The target is a gamma-glutamylcyclotransferase family protein from Mesangiospermae.

Target sequence: MGSEAKEEVAVVFTYGTLKKGFHNHRVLEELMATGEAAFLGRCRTSIRYPLVCGPYRVPFLLDLPGSGRLVSGELYSVTSERALSLLDELEGTSRGHYQRRPIEVVELVDGEEEEEEEDEGEGRKRRKTRRAEAYYADGGYAMEMWDKCGRMGHGSYTAEVARGYVKRGDRPPNLSFLHHIRCFLSSS

Starting binder sequence: SPADYLEREEARVREIFAEDAMAALVAAFEVLDQILVAIEALQERGGDPEEFRRLLEIQARMVALRERIDARLAEEGIGPLSYDEAVEEAAR

A model of the two together, with the target as the first chain:
Amino acid sequence: MGSEAKEEVAVVFTYGTLKKGFHNHRVLEELMATGEAAFLGRCRTSIRYPLVCGPYRVPFLLDLPGSGRLVSGELYSVTSERALSLLDELEGTSRGHYQRRPIEVVELVDGEEEEEEEDEGEGRKRRKTRRAEAYYADGGYAMEMWDKCGRMGHGSYTAEVARGYVKRGDRPPNLSFLHHIRCFLSSS
Amino acid sequence: SPADYLEREEARVREIFAEDAMAALVAAFEVLDQILVAIEALQERGGDPEEFRRLLEIQARMVALRERIDARLAEEGIGPLSYDEAVEEAAR
């Protein structure tokens, strides 16, 4: 078991409620306790993306590269298809809430304050990027959401940005999250 | 317990699936949503790790069940539906 190297099935960039200290992180804690996930470190996107709050202050990363800001978050390896399916379900990929797609990130490790300026010693390393996957807002509403949020993105989903977050169980019953997204987009 | 309740709901979806794949799809989405709410409530209470593990196991089985339902519907020429699409289709 432990003698055979655990092979990750995905590396997931988290920017929202899955982050340590946020509402859904316990799911990742359980996966780490069973050896199905591991924390790899802090990171940020290699290029700009919009990070906005939608209905209930739920965070959305929009797949509109070049807009918004460099987005900070956390990186996790996922080592089982079961664990990846659990995360996909949490993010509602089968419901049109989010889509899991590739993203490039820069790990914030021992030299993170110098990574953008480092260039000597190691030659070609202007940026040390890593491939991961992120849960982006579904393409069906992403541009509308960017416009609705005034095309002003956040660099991080901090506790201050998350102020006013309404957890799933406290939202009106019998309405899908996609319905709440559509209502948000239609409001003034 | 929430896990006991949700295991019974899982069984109900399997019974529906034997008769009506579209109705089962709608029911599966609804049970999956209930599981997410239960997980969230348990996290807020600082709940029992065993109950949390059971909820994640039920979720994994329900995801697999929904995928089987999708495959059955695909054999009938019905592509994967979101929850809202499934509700609209079931109402016709």

Every structure and binding outcome here is a computed prediction, and none has been measured.

## Mutant 1: D84S

Problem: The starting binder is the first working design. What does the replacement D84S do in its helix 4?

Solution: The mutant is about as likely to bind, by the model, and is not kept. D84 hydrogen-bonds to target S176, whereas serine finds no steady partner. Elsewhere, binder Q43 gains hydrogen bonds to target N24 and the R26 backbone, and binder A60 meets target R82. These gains may offset the loss, or the original bond may matter little.

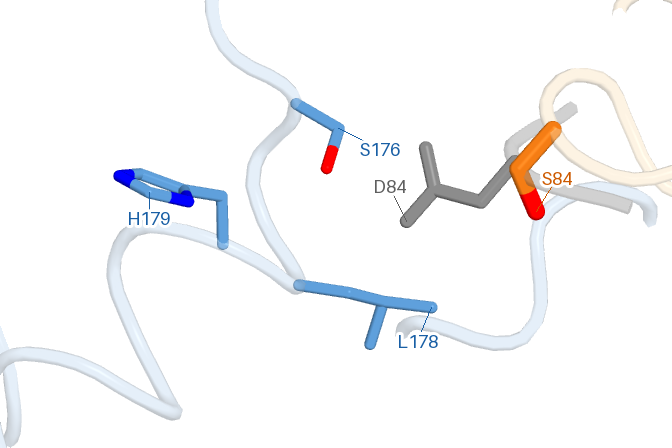
D84S is shown with the old side chain gray, the new one orange, and target S176, L178 and H179 blue. These views use one predicted model apiece and draw its polar contacts as dashes; some don't hold up in repeat predictions, and the text doesn't count them.

## Mutant 2: R66P

Problem: How does the binder respond to R66P in helix 3?

Solution: A far weaker binder is expected, so R66 stays. Arginine forms a salt bridge with target E89 and a hydrogen bond with target S94. Proline can supply neither and tends to disrupt helices, which may explain why the mutant cannot be reliably placed on the target.

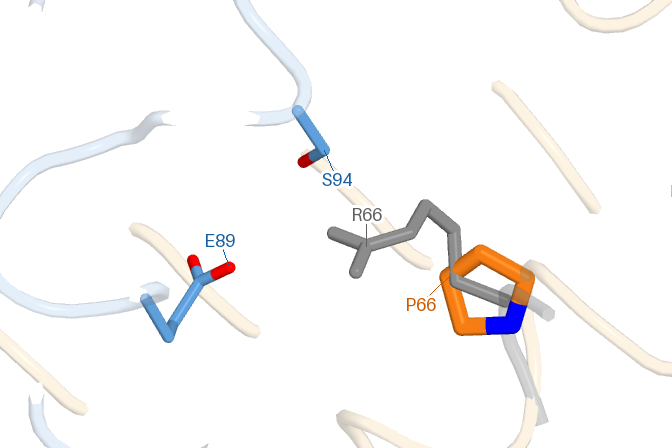
R66P is shown with target E89 and S94.

## Mutant 3: R66L

Problem: What happens with leucine at the same position, R66L?

Solution: By the model, binding is far less likely than for the working design, which stands. No dependable bound arrangement emerges. Leucine suits helices, so helix disruption alone is unlikely to explain both results. Their shared loss is the long, positive side chain that reaches target E89 and S94.

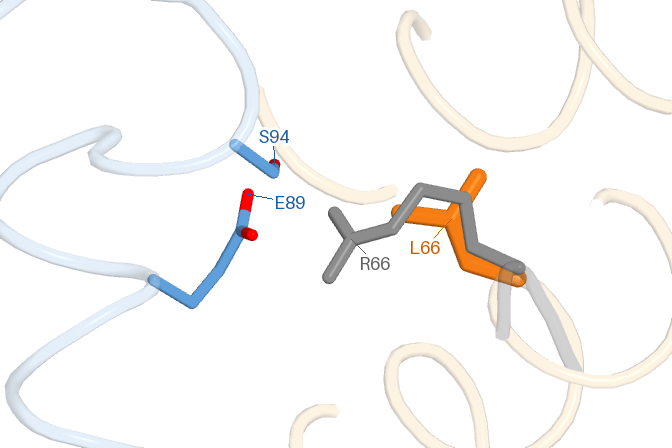
R66L appears alongside target E89 and S94.

## Mutant 4: L36M

Problem: What follows from L36M, which exchanges one hydrophobic side chain for another in helix 2?

Solution: The mutant is expected to be a weaker binder and is set aside. Both residues rest against target L90 and R168, so the contacts do not explain the difference. Flexible methionine may cost more to hold in place than branched leucine.

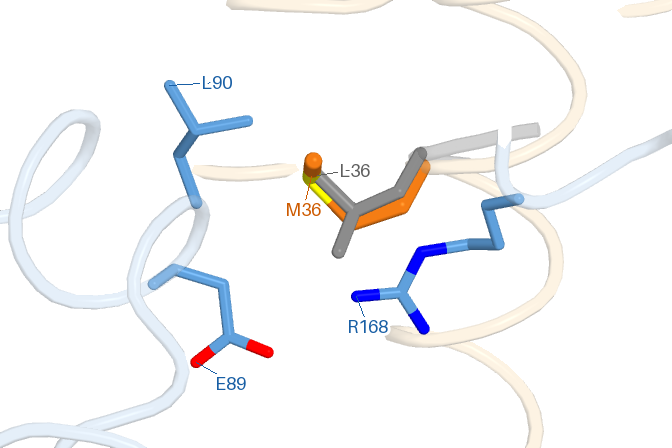
L36M is drawn with target E89, L90 and R168.

## Mutant 5: G47Y/D48Q

Problem: How does G47Y/D48Q fare in the loop between helices 2 and 3?

Solution: The modelled likelihood of binding hardly changes, and neither replacement is kept. The backbone hydrogen bond from G47 to target R26 gives way to tyrosine lying against R26 and hydrogen-bonding to target E30. D48 only grazes target R26, and Q48 has no lasting contact. Binder Q43 adds a bond to the target R26 backbone, and binder R53 leans on target E30, yet these additions bring no clear benefit.

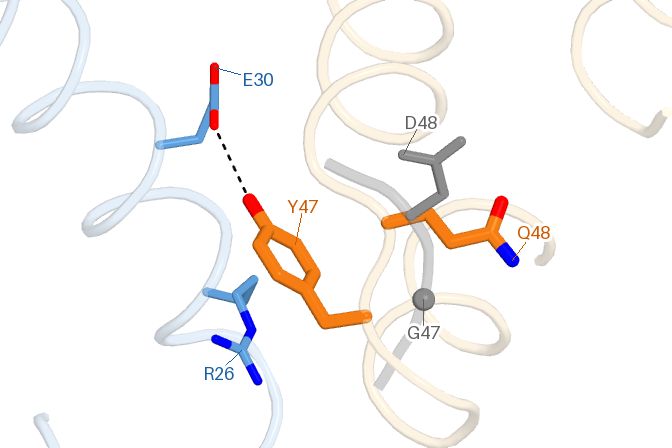
G47Y/D48Q is shown with target R26 and E30.

## Mutant 6: E40W/G47Y

Problem: What is the effect of E40W/G47Y, which puts aromatic rings in helix 2 and the following loop?

Solution: This pair makes binding far less likely, by the model, and is dropped. The mutant has no trustworthy placement. In the working design, E40 fits against target H23, K167 and R168, hydrogen-bonding to H23 and the backbone of R168 and G169. Since G47Y is tolerated in mutant 5, bulky tryptophan in this polar site is the likelier cause, though it is not tested alone.

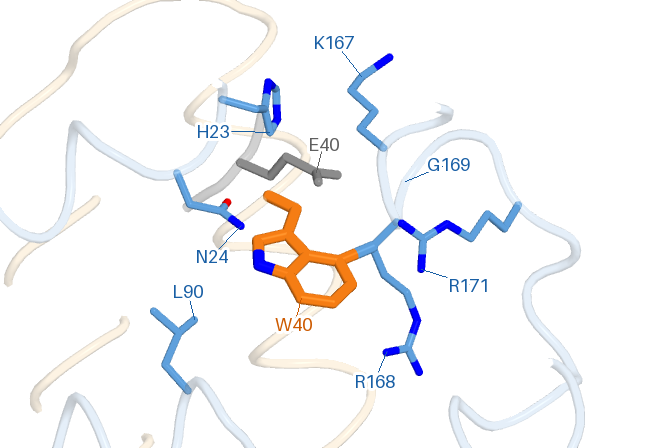
E40W is shown with target residues including H23, K167, R168 and G169.

## Mutant 7: Q43M/P49V

Problem: What does Q43M/P49V do, with one replacement in helix 2 and the other in helix 3?

Solution: It is expected to give a far weaker binder, and the working design stands. Q43 hydrogen-bonds to the backbone of target H23 and lies against target R26, which P49 only brushes. Methionine removes a polar amide, and valine removes a proline that may help start helix 3. With no reliable complex predicted, the cause remains open.

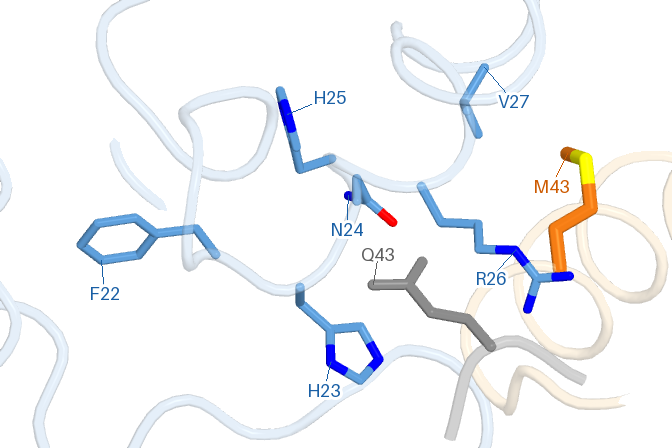
Q43M, laid onto the working design's pose, is shown with target residues including H23, N24 and R26.

## Mutant 8: D33L

Problem: How does the binder fare when D33L makes a charged helix 2 position hydrophobic?

Solution: By the model, it is far less likely to bind, so D33 stays. Aspartate makes only glancing contact with target R95 and R168, yet the mutant finds no convincing position. Such light contacts do not explain so large a loss. A negative charge near two arginines may help even at a distance.

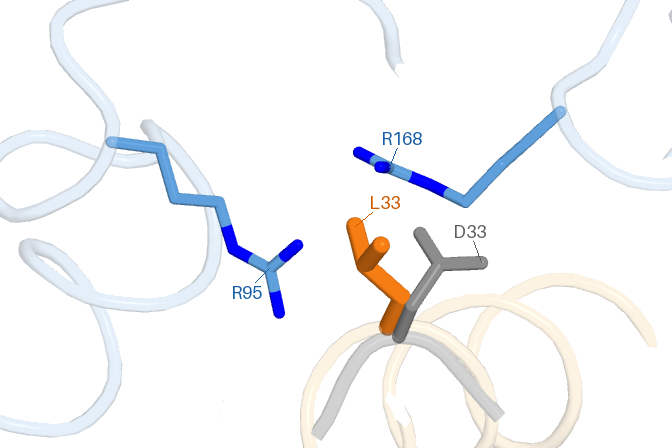
D33L, laid onto the working design's pose, appears with target R95 and R168.

## Mutant 9: E40T/G47D

Problem: What comes of E40T/G47D, in helix 2 and the adjoining loop?

Solution: A weaker binder is expected, and the pair is discarded. T40 still touches target K167 and R168 but lacks glutamate's hydrogen bonds, while D47 preserves the backbone bond to target R26. Binder V37 loses target R168 and binder D84 loses target S176, although new contacts form with target N24 and R82. Threonine's short reach is a plausible cause, but the replacements are not separated.

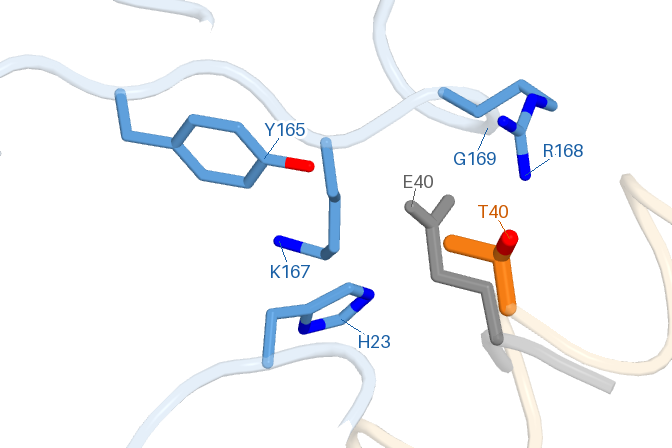
E40T is drawn with target H23, Y165, K167, R168 and G169.

## Mutant 10: S82T

Problem: What does S82T change by adding a methyl group in the loop before helix 4?

Solution: The mutant is far more likely to bind, by the model, and becomes the working design. Serine and threonine both sit against target R95, so the contacts leave the gain unexplained. Threonine's branched side chain may steady the loop or fit the arginine more closely.

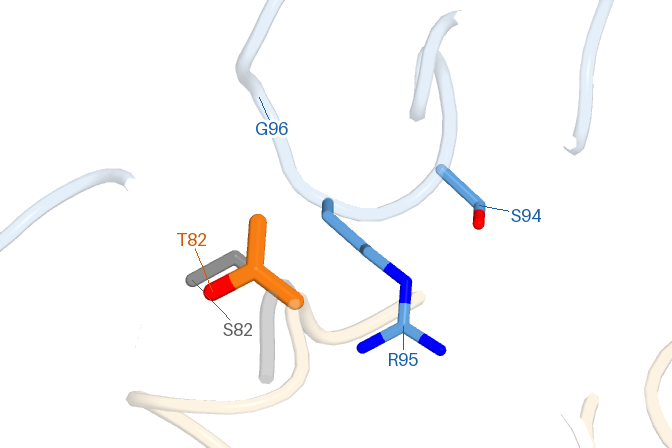
S82T is shown with target S94, R95 and G96.

## Mutant 11: F29M/L81F

Problem: With T82 in place, how does F29M/L81F fare, in helix 2 and the loop before helix 4?

Solution: The result is expected to be a far weaker binder and is not kept. F29 lies against target S94 and R95, while methionine retains only the backbone hydrogen bond to R95. Binder position 81 skims target S94 with either residue. Binder T82 loses its contact with target R95, although binder D33 gains a salt bridge there. Looser packing around this arginine may explain the loss, and either replacement could contribute.

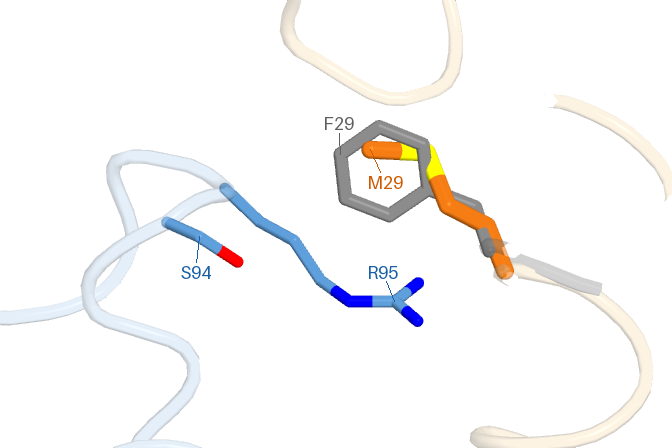
F29M appears with target S94 and R95.

## Mutant 12: A41D/Q43S

Problem: What happens when helix 2 carries A41D/Q43S?

Solution: Binding becomes more likely, by the model, and both replacements join the working design. A41 has no steady partner, whereas D41 forms a salt bridge with target K167. S43 still touches target R26 but gives up the bond that Q43 makes to its backbone in the S82T design. Binder E40 also shifts, gaining packing and a hydrogen bond with target Y165, trading packing against target R168 for a salt bridge, and releasing the target G169 backbone. Better charge pairing is a reasonable inference, though neither replacement can take sole credit.

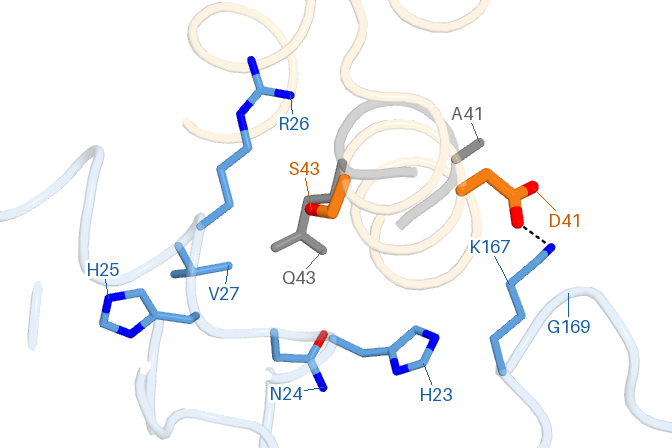
A41D/Q43S is shown with target residues including H23, R26, K167 and G169.

## Mutant 13: P49S

Problem: How does P49S affect the binder at the start of helix 3?

Solution: Expected binding strength is about the same, and P49 stays. Both residues only brush target R26. Proline thus seems dispensable here, suggesting that its removal alone does not explain mutant 7.

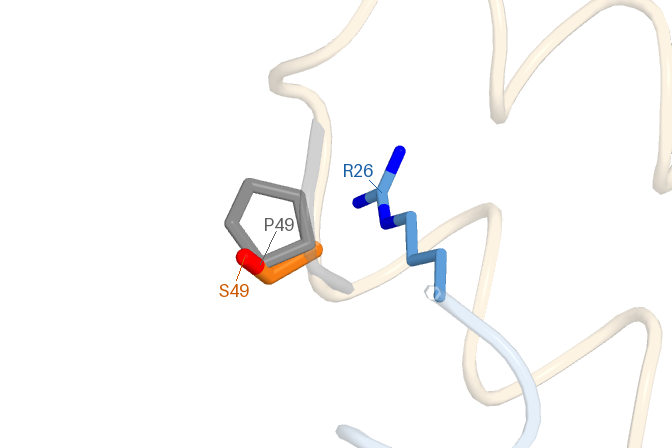
P49S is drawn with target R26.

## Mutant 14: V63I

Problem: What follows from V63I, which adds one carbon to a helix 3 side chain?

Solution: The mutant is expected to be a stronger binder and takes over as the working design. Valine contacts only target E89, while isoleucine also reaches target S85 and L86. The extra carbon probably fills space against this target helix while preserving the branched, hydrophobic character of the position.

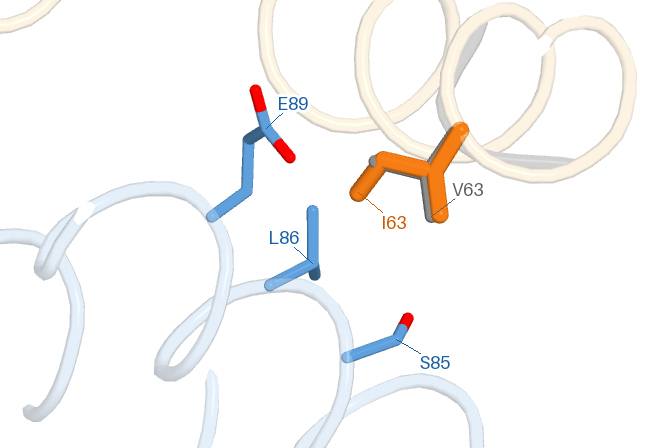
V63I appears with target S85, L86 and E89.

## Mutant 15: A60W

Problem: What does A60W do, one turn earlier in helix 3?

Solution: By the model, the mutant is about equally likely to bind, so A60 remains. Alanine scarcely reaches target R82 and L86, whereas tryptophan rests against target R82 and S85. The added contact brings no clear gain, perhaps because the ring covers a largely polar surface.

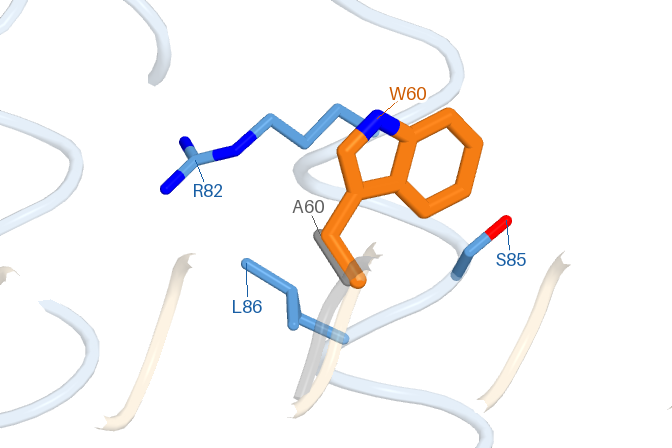
A60W is shown with target R82, S85 and L86.

## What the target favors

The best design of the series is mutant 14, carrying A41D/Q43S/V63I/S82T. It is expected to be a far stronger binder than the start, and its interface is predicted with confidence.

Final binder sequence: SPADYLEREEARVREIFAEDAMAALVAAFEVLDQILVAIEDLSERGGDPEEFRRLLEIQARMIALRERIDARLAEEGIGPLTYDEAVEEAAR

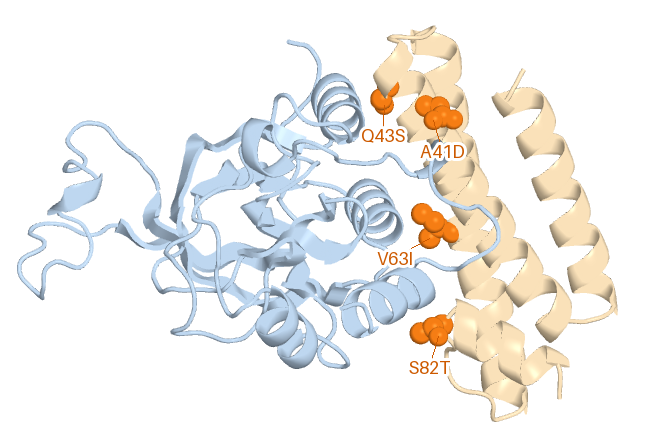
The final complex shows the target in pale blue, the binder in pale orange, and side chains that differ from the start as orange spheres.

The predictions favor acidic side chains on binder helix 2: E40 against target H23, Y165, K167 and R168, D41 and E44 paired with target K167, and D33 near target R95 and R168. On helix 3, they favor R66 to engage target E89 and S94.

The preferred packing puts binder F29 against target S94 and R95, binder L36 against target L90 and R168, and binder I63 against target S85, L86 and E89. Threonine is strongly preferred to serine at binder position 82, beside target R95, and serine suits position 43 when accompanied by D41.

The predictions argue against removing the binder's charges at 33 and 66, against L36M, and against the pairs E40W/G47Y, E40T/G47D, Q43M/P49V and F29M/L81F. They are largely indifferent to D84S, P49S, A60W and G47Y/D48Q, so added bulk or contact alone is no reason to expect stronger binding.